# Mutating a minibinder against a bacterial growth inhibitor

The target is a bacterial protein known as growth inhibitor.

Target sequence: MTSYKQRDIVLVDFGFSEETGSKKRPALIISSEDYHQSRHDVIVMAITSNVKRTFVGDTRIDEWKTAGLLYPSLVAGIIRTIKHTMVIRKLGVLAQHDFQKVSNSIKKVINL

Starting minibinder sequence: MTFEELFEKLLRELENMASEEQKEYVDMFKNVYDDFKESGMSDDEMSYEVKEIYEGFKSALNQ

Every structure and outcome here is a computed prediction, and none has been measured in the lab.

## 1. What does M17L do in helix 1?

The design ranks about the same, so the starting sequence remains the parent, the best design so far and the base for the next step. Neither methionine nor leucine at this binder position holds a contact with the target. A few contacts appear elsewhere, but bring no predicted benefit.

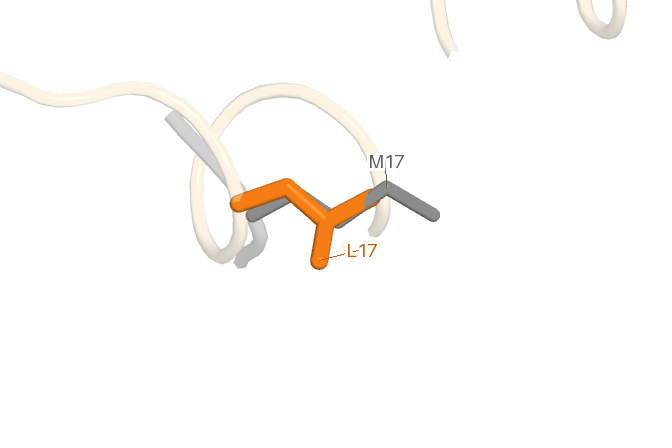
M17L has no target residue near enough to draw; close-ups show the old side chain in gray, the new one in orange and target residues in blue. In every panel, a dashed line is a polar contact in that particular model; the text counts only contacts that most of the models share.

## 2. How does G40W fare in a binder loop?

There is no clear predicted change, and the parent stays. Gly40 has no stable contact, and even the much larger tryptophan only grazes the target's Thr54, probably burying too little surface to matter.

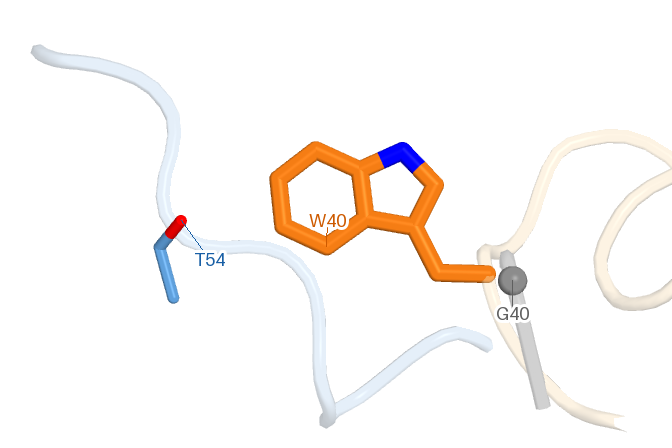
G40W is shown with target Thr54.

## 3. What happens with E24Y and M28P in helix 2?

The pair ranks worse and is dropped. In the parent, both binder residues rest against target Leu11, and Glu24 forms a salt bridge with target Arg89. The variant cannot be placed reliably on the target. Tyrosine removes a charge and proline tends to disrupt helices, so either could be responsible.

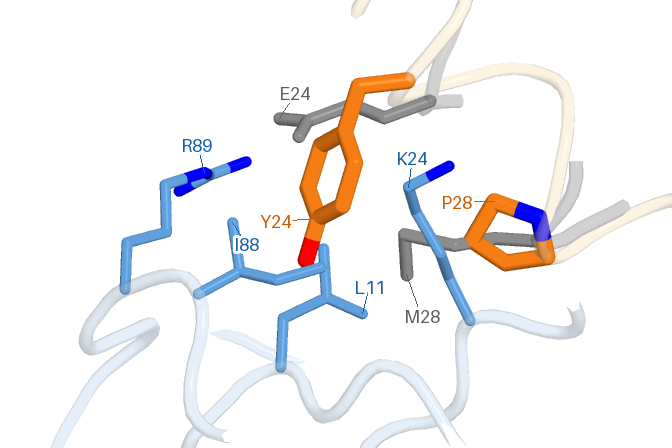
E24Y and M28P are overlaid on the parent's pose beside target Leu11, Lys24, Ile88 and Arg89.

## 4. What about Y25F with F36D on the same helix?

This step is a predicted loss. The binder's Tyr25 normally lies against target Leu70, while Phe36 skims target Ser49. The mutations remove a hydroxyl and trade a ring for a charge, but the new binding geometry is too uncertain to show which matters.

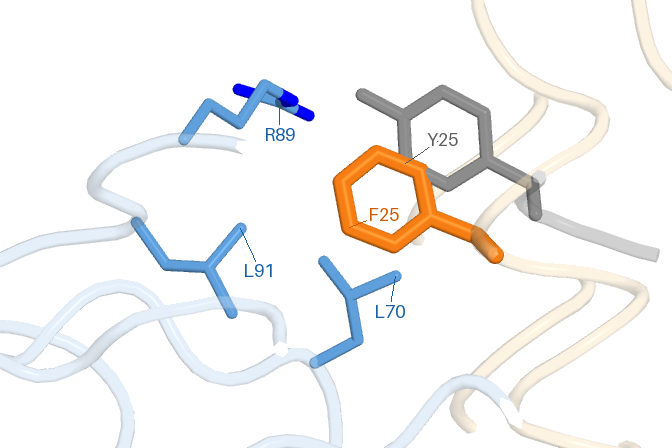
Y25F appears with target Leu70, Arg89 and Leu91.

## 5. Does F36L make a difference?

By the score, it is level with the parent and is not kept. Leucine gives up the faint touch on target Ser49, while the binder's Met28 picks up a contact with target Lys24. The ring at position 36 appears dispensable.

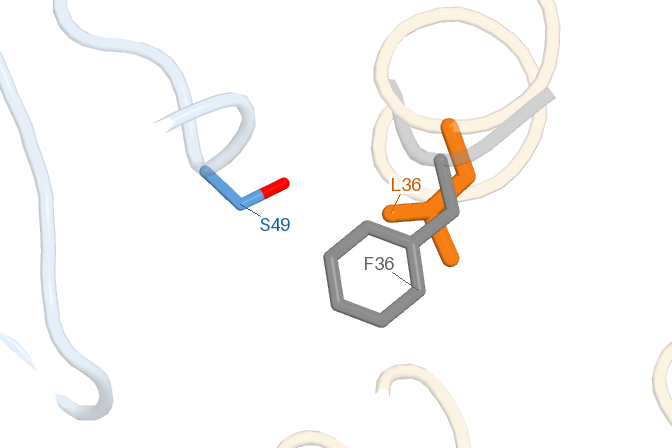
F36L is drawn beside target Ser49.

## 6. What does F57I change in helix 3?

The ranking hardly moves, so Phe57 stays. Isoleucine covers the same target residues, Leu70 and Tyr71, suggesting that this patch accepts more than one hydrophobic shape. Nearby, the binder's Met28 gains contacts with the patch while its Ala60 loses touch.

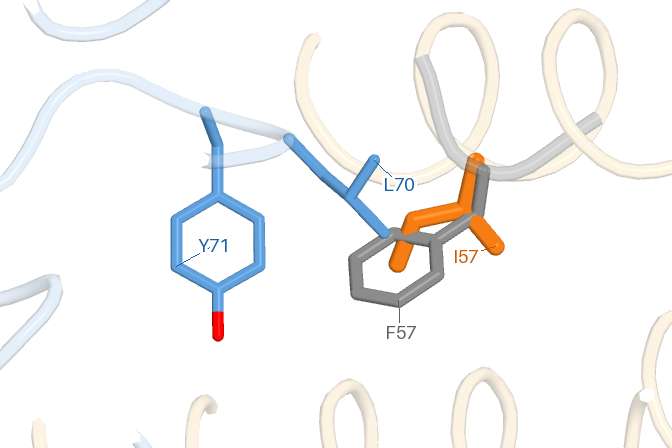
F57I is shown with target Leu70 and Tyr71.

## 7. How do E24Y and D35Q fare together?

They are inferior by the score, and no dependable binding arrangement emerges. The parent's Asp35, on helix 2, forms a salt bridge with target Arg25 and hydrogen bonds with target Thr48 and Ser49, including the latter's backbone. Glutamine is longer and neutral, but E24Y also removes the charge facing target Arg89, so the blame cannot be assigned.

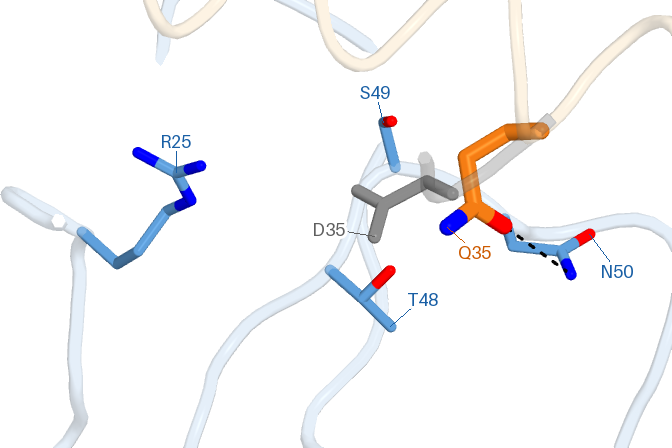
D35Q appears among target Arg25, Thr48, Ser49 and Asn50.

## 8. What comes of S39N in helix 2?

The modelled interaction is about as strong as before, and the parent stands. Serine only brushes target Asn50, whereas asparagine settles against it and adds a backbone hydrogen bond with target Arg53. Extra contacts alone do not guarantee a better rank.

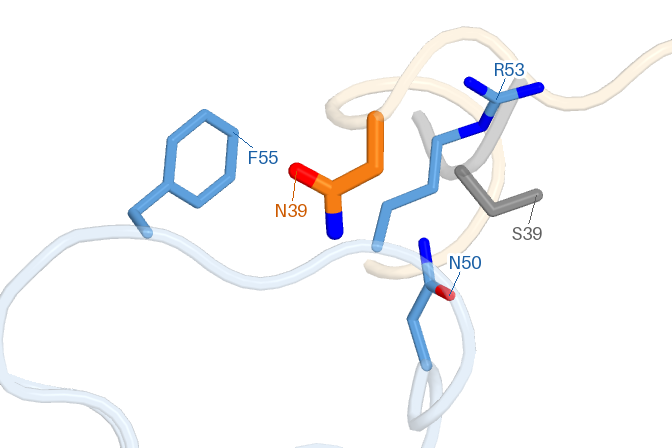
S39N is drawn with target Asn50, Arg53 and Phe55.

## 9. What does D35M do on its own?

The modelled interaction gets weaker, and the binder's placement becomes uncertain. Methionine has no charge to offer target Arg25 and is a poor partner for the hydroxyls of target Thr48 and Ser49. This single mutation suggests that the polar network around Asp35 matters.

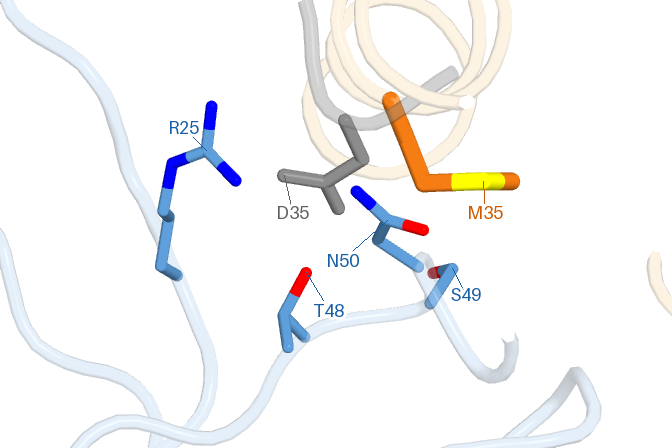
D35M is shown with target Arg25, Thr48, Ser49 and Asn50.

## 10. How does D35T compare with the parent?

It ranks worse, with no trustworthy placement, so Asp35 stays. Threonine is small and can form hydrogen bonds, yet polarity alone seems insufficient. The site probably favors a carboxylate, which can accept several hydrogen bonds while pairing with target Arg25.

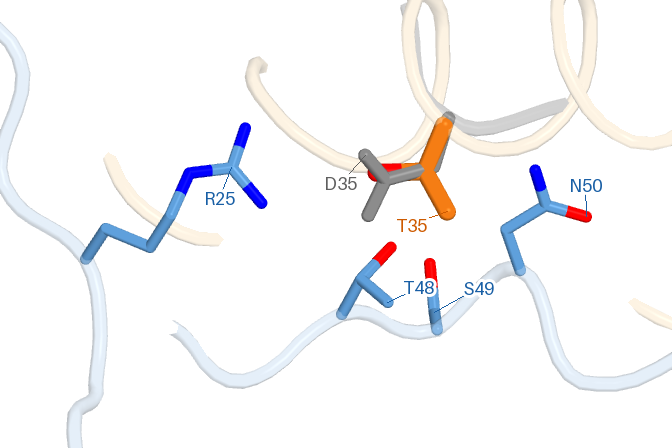
D35T is overlaid on the parent's pose near target Arg25, Thr48, Ser49 and Asn50.

## 11. What is the effect of D27Y in helix 2?

The result is roughly a tie, leaving the parent in place. The binder's Asp27 forms a salt bridge with target Lys24, and tyrosine leans against that lysine instead. The new packing may compensate for the lost charge pair.

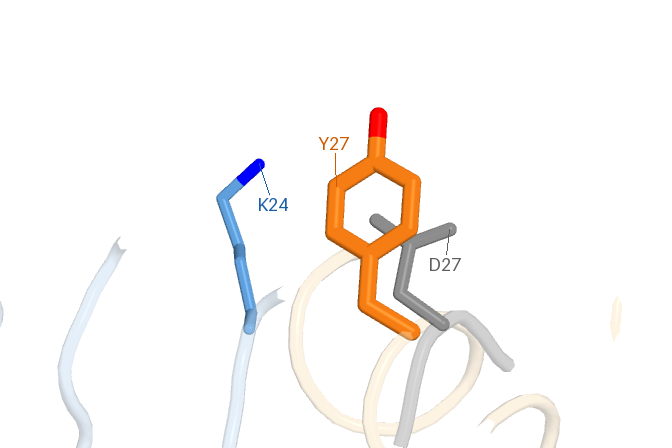
D27Y appears beside target Lys24.

## 12. What happens with G56A and F57Y in helix 3?

The pair brings a predicted gain and becomes the parent. Tyr57 keeps the packing against target Leu70 and Tyr71 and adds a hydrogen bond to the latter. Ala56, like glycine before it, only grazes target Leu70, though alanine may steady the helix.

The binder's Asp27 also gains contacts with target Ser22 and Lys23, plus a hydrogen bond between its backbone and that of target Lys24. Neither mutation is tested alone, so the credit belongs to the pair.

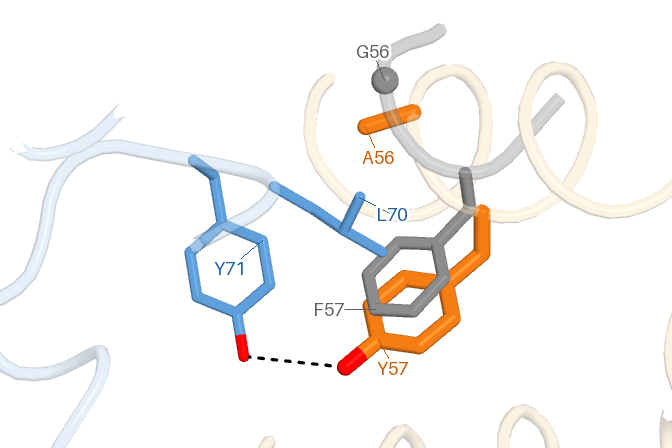
G56A and F57Y are shown with target Leu70 and Tyr71.

## 13. Where do D35Y and S39Y leave the design?

It ranks far worse, and its position on the target is unresolved. The parent's Ser39 only skims target Asn50 and Arg53, while Asp35 holds its polar network. Losing that carboxylate fits the earlier results, though two bulky rings may also crowd the interface.

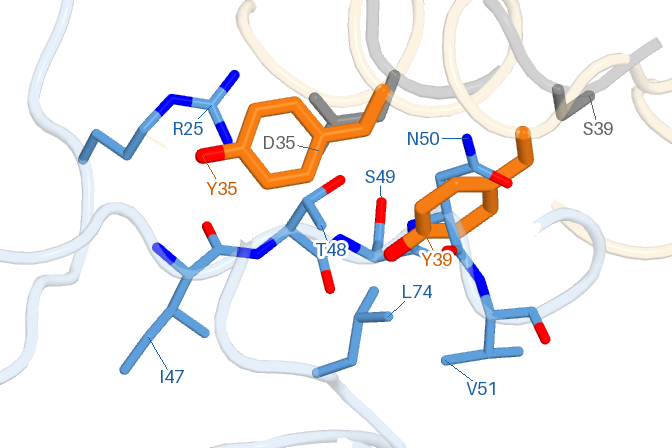
D35Y and S39Y are overlaid on the parent's pose among target residues including Arg25, Thr48, Ser49 and Asn50.

## 14. How does N31S fare in helix 2?

It is superior by the score and is carried forward. Serine keeps asparagine's hydrogen bond to the backbone of target Lys24 but no longer presses on target Arg25. The binder's Phe36 and Ser39 now pack against target Ser49 and Asn50, respectively, so the shorter side chain may let the helix seat more comfortably.

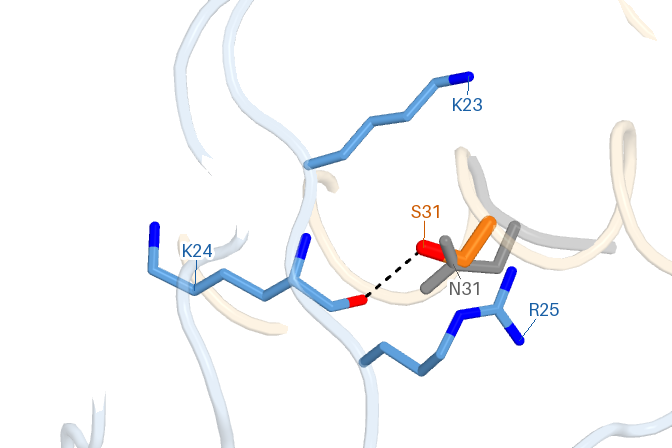
N31S is drawn with target Lys23, Lys24 and Arg25.

## 15. What does M28L do?

It causes a large predicted loss. The binder's Met28 rests on target Leu11, whereas leucine meets target Pro26 instead. Although some contacts appear elsewhere, the binder's Asp27 loses those gained in step 12, and its Asp34 sits near the like-charged target Glu19. Branched leucine may shift a helix that flexible methionine allows to fit.

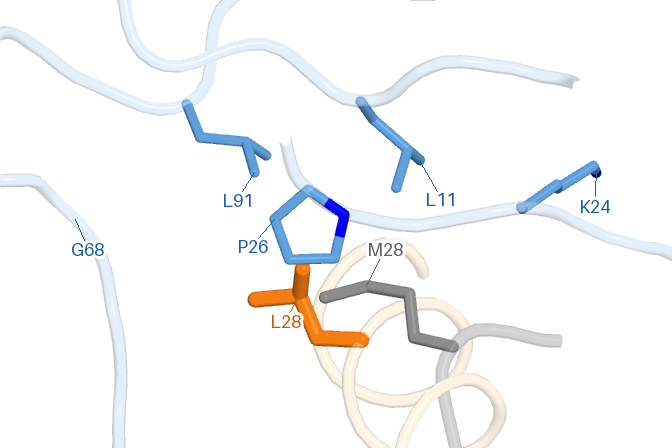
M28L appears with target Leu11, Lys24, Pro26, Gly68 and Leu91.

## 16. What if M28L comes with I53A?

The combination ranks worse than the parent and is set aside. Leu28 contacts target Pro26 and Leu91 in place of Leu11, and the binder's Asp27 loses the same contacts as in step 15. On helix 3, Ala53 still reaches target Tyr71, as isoleucine does. The contacts do not clearly explain why this loss is milder.

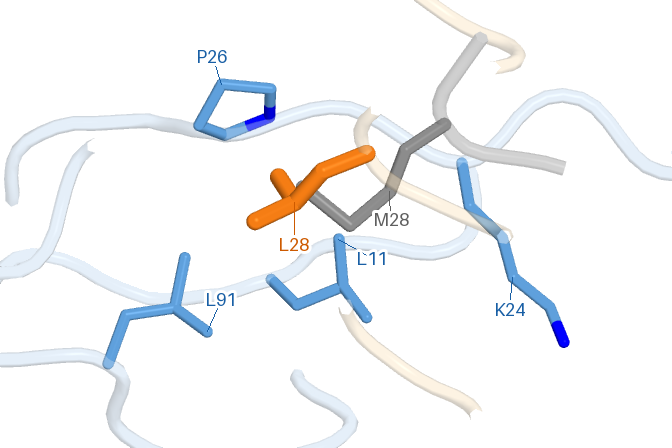
M28L is shown with target Leu11, Lys24, Pro26 and Leu91.

## 17. Does D34E matter in helix 2?

Yes, the modelled interaction gets weaker, so Asp34 stays. Both acids form a salt bridge with target Lys23, and the contacts offer no explanation. One possibility is that the longer, more flexible glutamate costs more to hold in place.

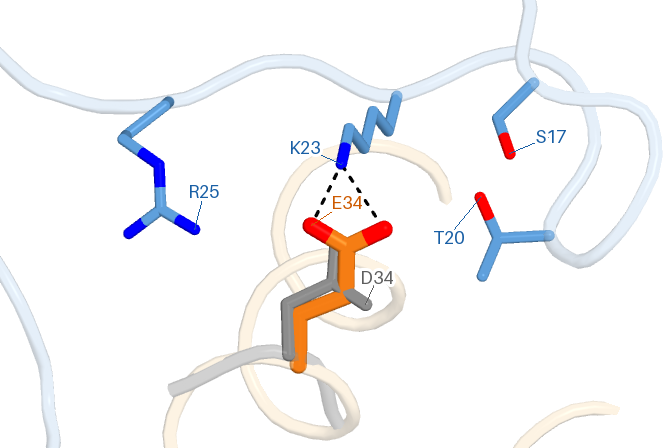
D34E is drawn with target Ser17, Thr20, Lys23 and Arg25.

## 18. How do E52I and I53A fare in helix 3?

They leave the rank essentially unchanged and are not adopted. Glu52 has no lasting contact, and its replacement only brushes target Tyr71, against which Ala53 still packs. New packing elsewhere may offset the loss of two polar links, from binder Asp35 to target Ser49 and from binder Glu49 to target Lys52.

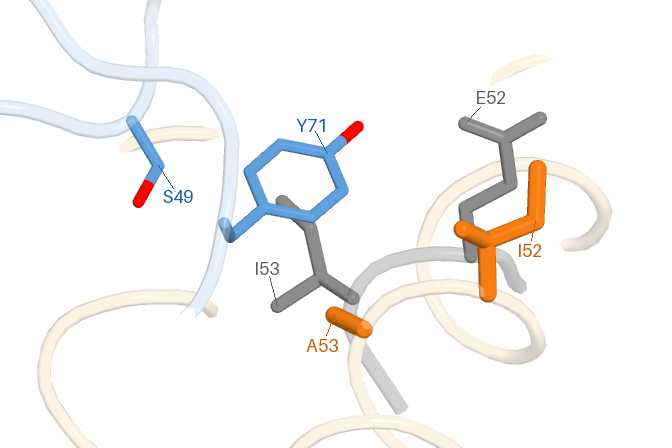
E52I and I53A appear with target Ser49 and Tyr71.

## 19. What is the effect of E24D?

The design ranks better and becomes the parent. Aspartate keeps glutamate's contact with target Leu11 and its salt bridge with target Arg89, and adds another with target Lys24. The shorter side chain seems to place its charge where both basic residues can use it, though the binder's Phe36 loses its packing on target Ser49.

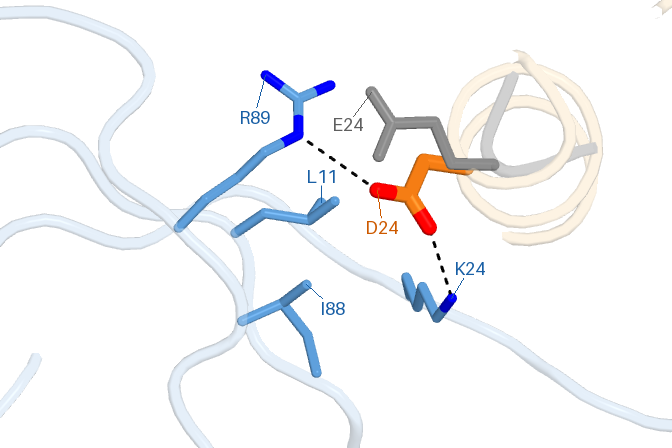
E24D is shown with target Leu11, Lys24, Ile88 and Arg89.

## What this target wants from a binder

The best design overall carries E24D, N31S, G56A and F57Y. It ranks far better than the start, and its interface is predicted with confidence.

Final sequence: MTFEELFEKLLRELENMASEEQKDYVDMFKSVYDDFKESGMSDDEMSYEVKEIYEAYKSALNQ

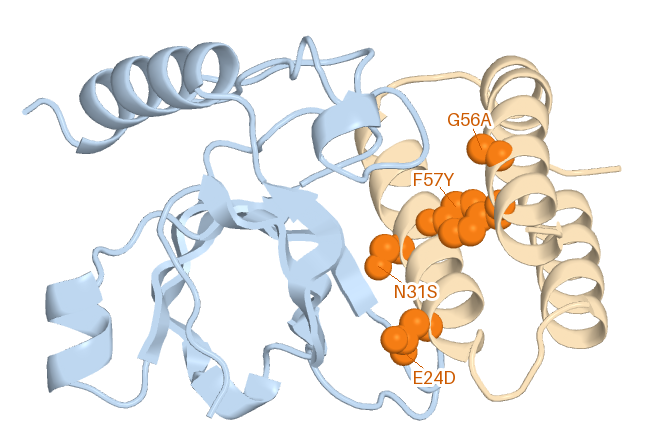
The final complex shows the target in pale blue and the binder in pale orange, with the side chains changed from the start as orange spheres.

Along binder helix 2, the predictions favor short acidic side chains facing the target's basic residues. Asp24 pairs with target Lys24 and Arg89, Asp34 with target Lys23, and Asp35 with target Arg25 while hydrogen bonding to target Thr48 and Ser49. Between them, the favored choices are flexible Met28 against target Leu11 and small, polar Ser31 at the backbone of target Lys24. Position 27 accepts either aspartate or tyrosine.

The target's Leu70 and Tyr71 call for hydrophobic cover, supplied by the binder's Tyr25, Ile53, Ala56, Tyr57 and Ala60. This patch appears more forgiving, with Ala56 and Tyr57 favored as a pair.

The predictions argue against replacing Asp35, putting leucine at position 28 or lengthening Asp34, and they show no benefit from the mutations tried at the peripheral positions 17 and 40. Length matters even when charge is conserved: at both 24 and 34, aspartate ranks above glutamate.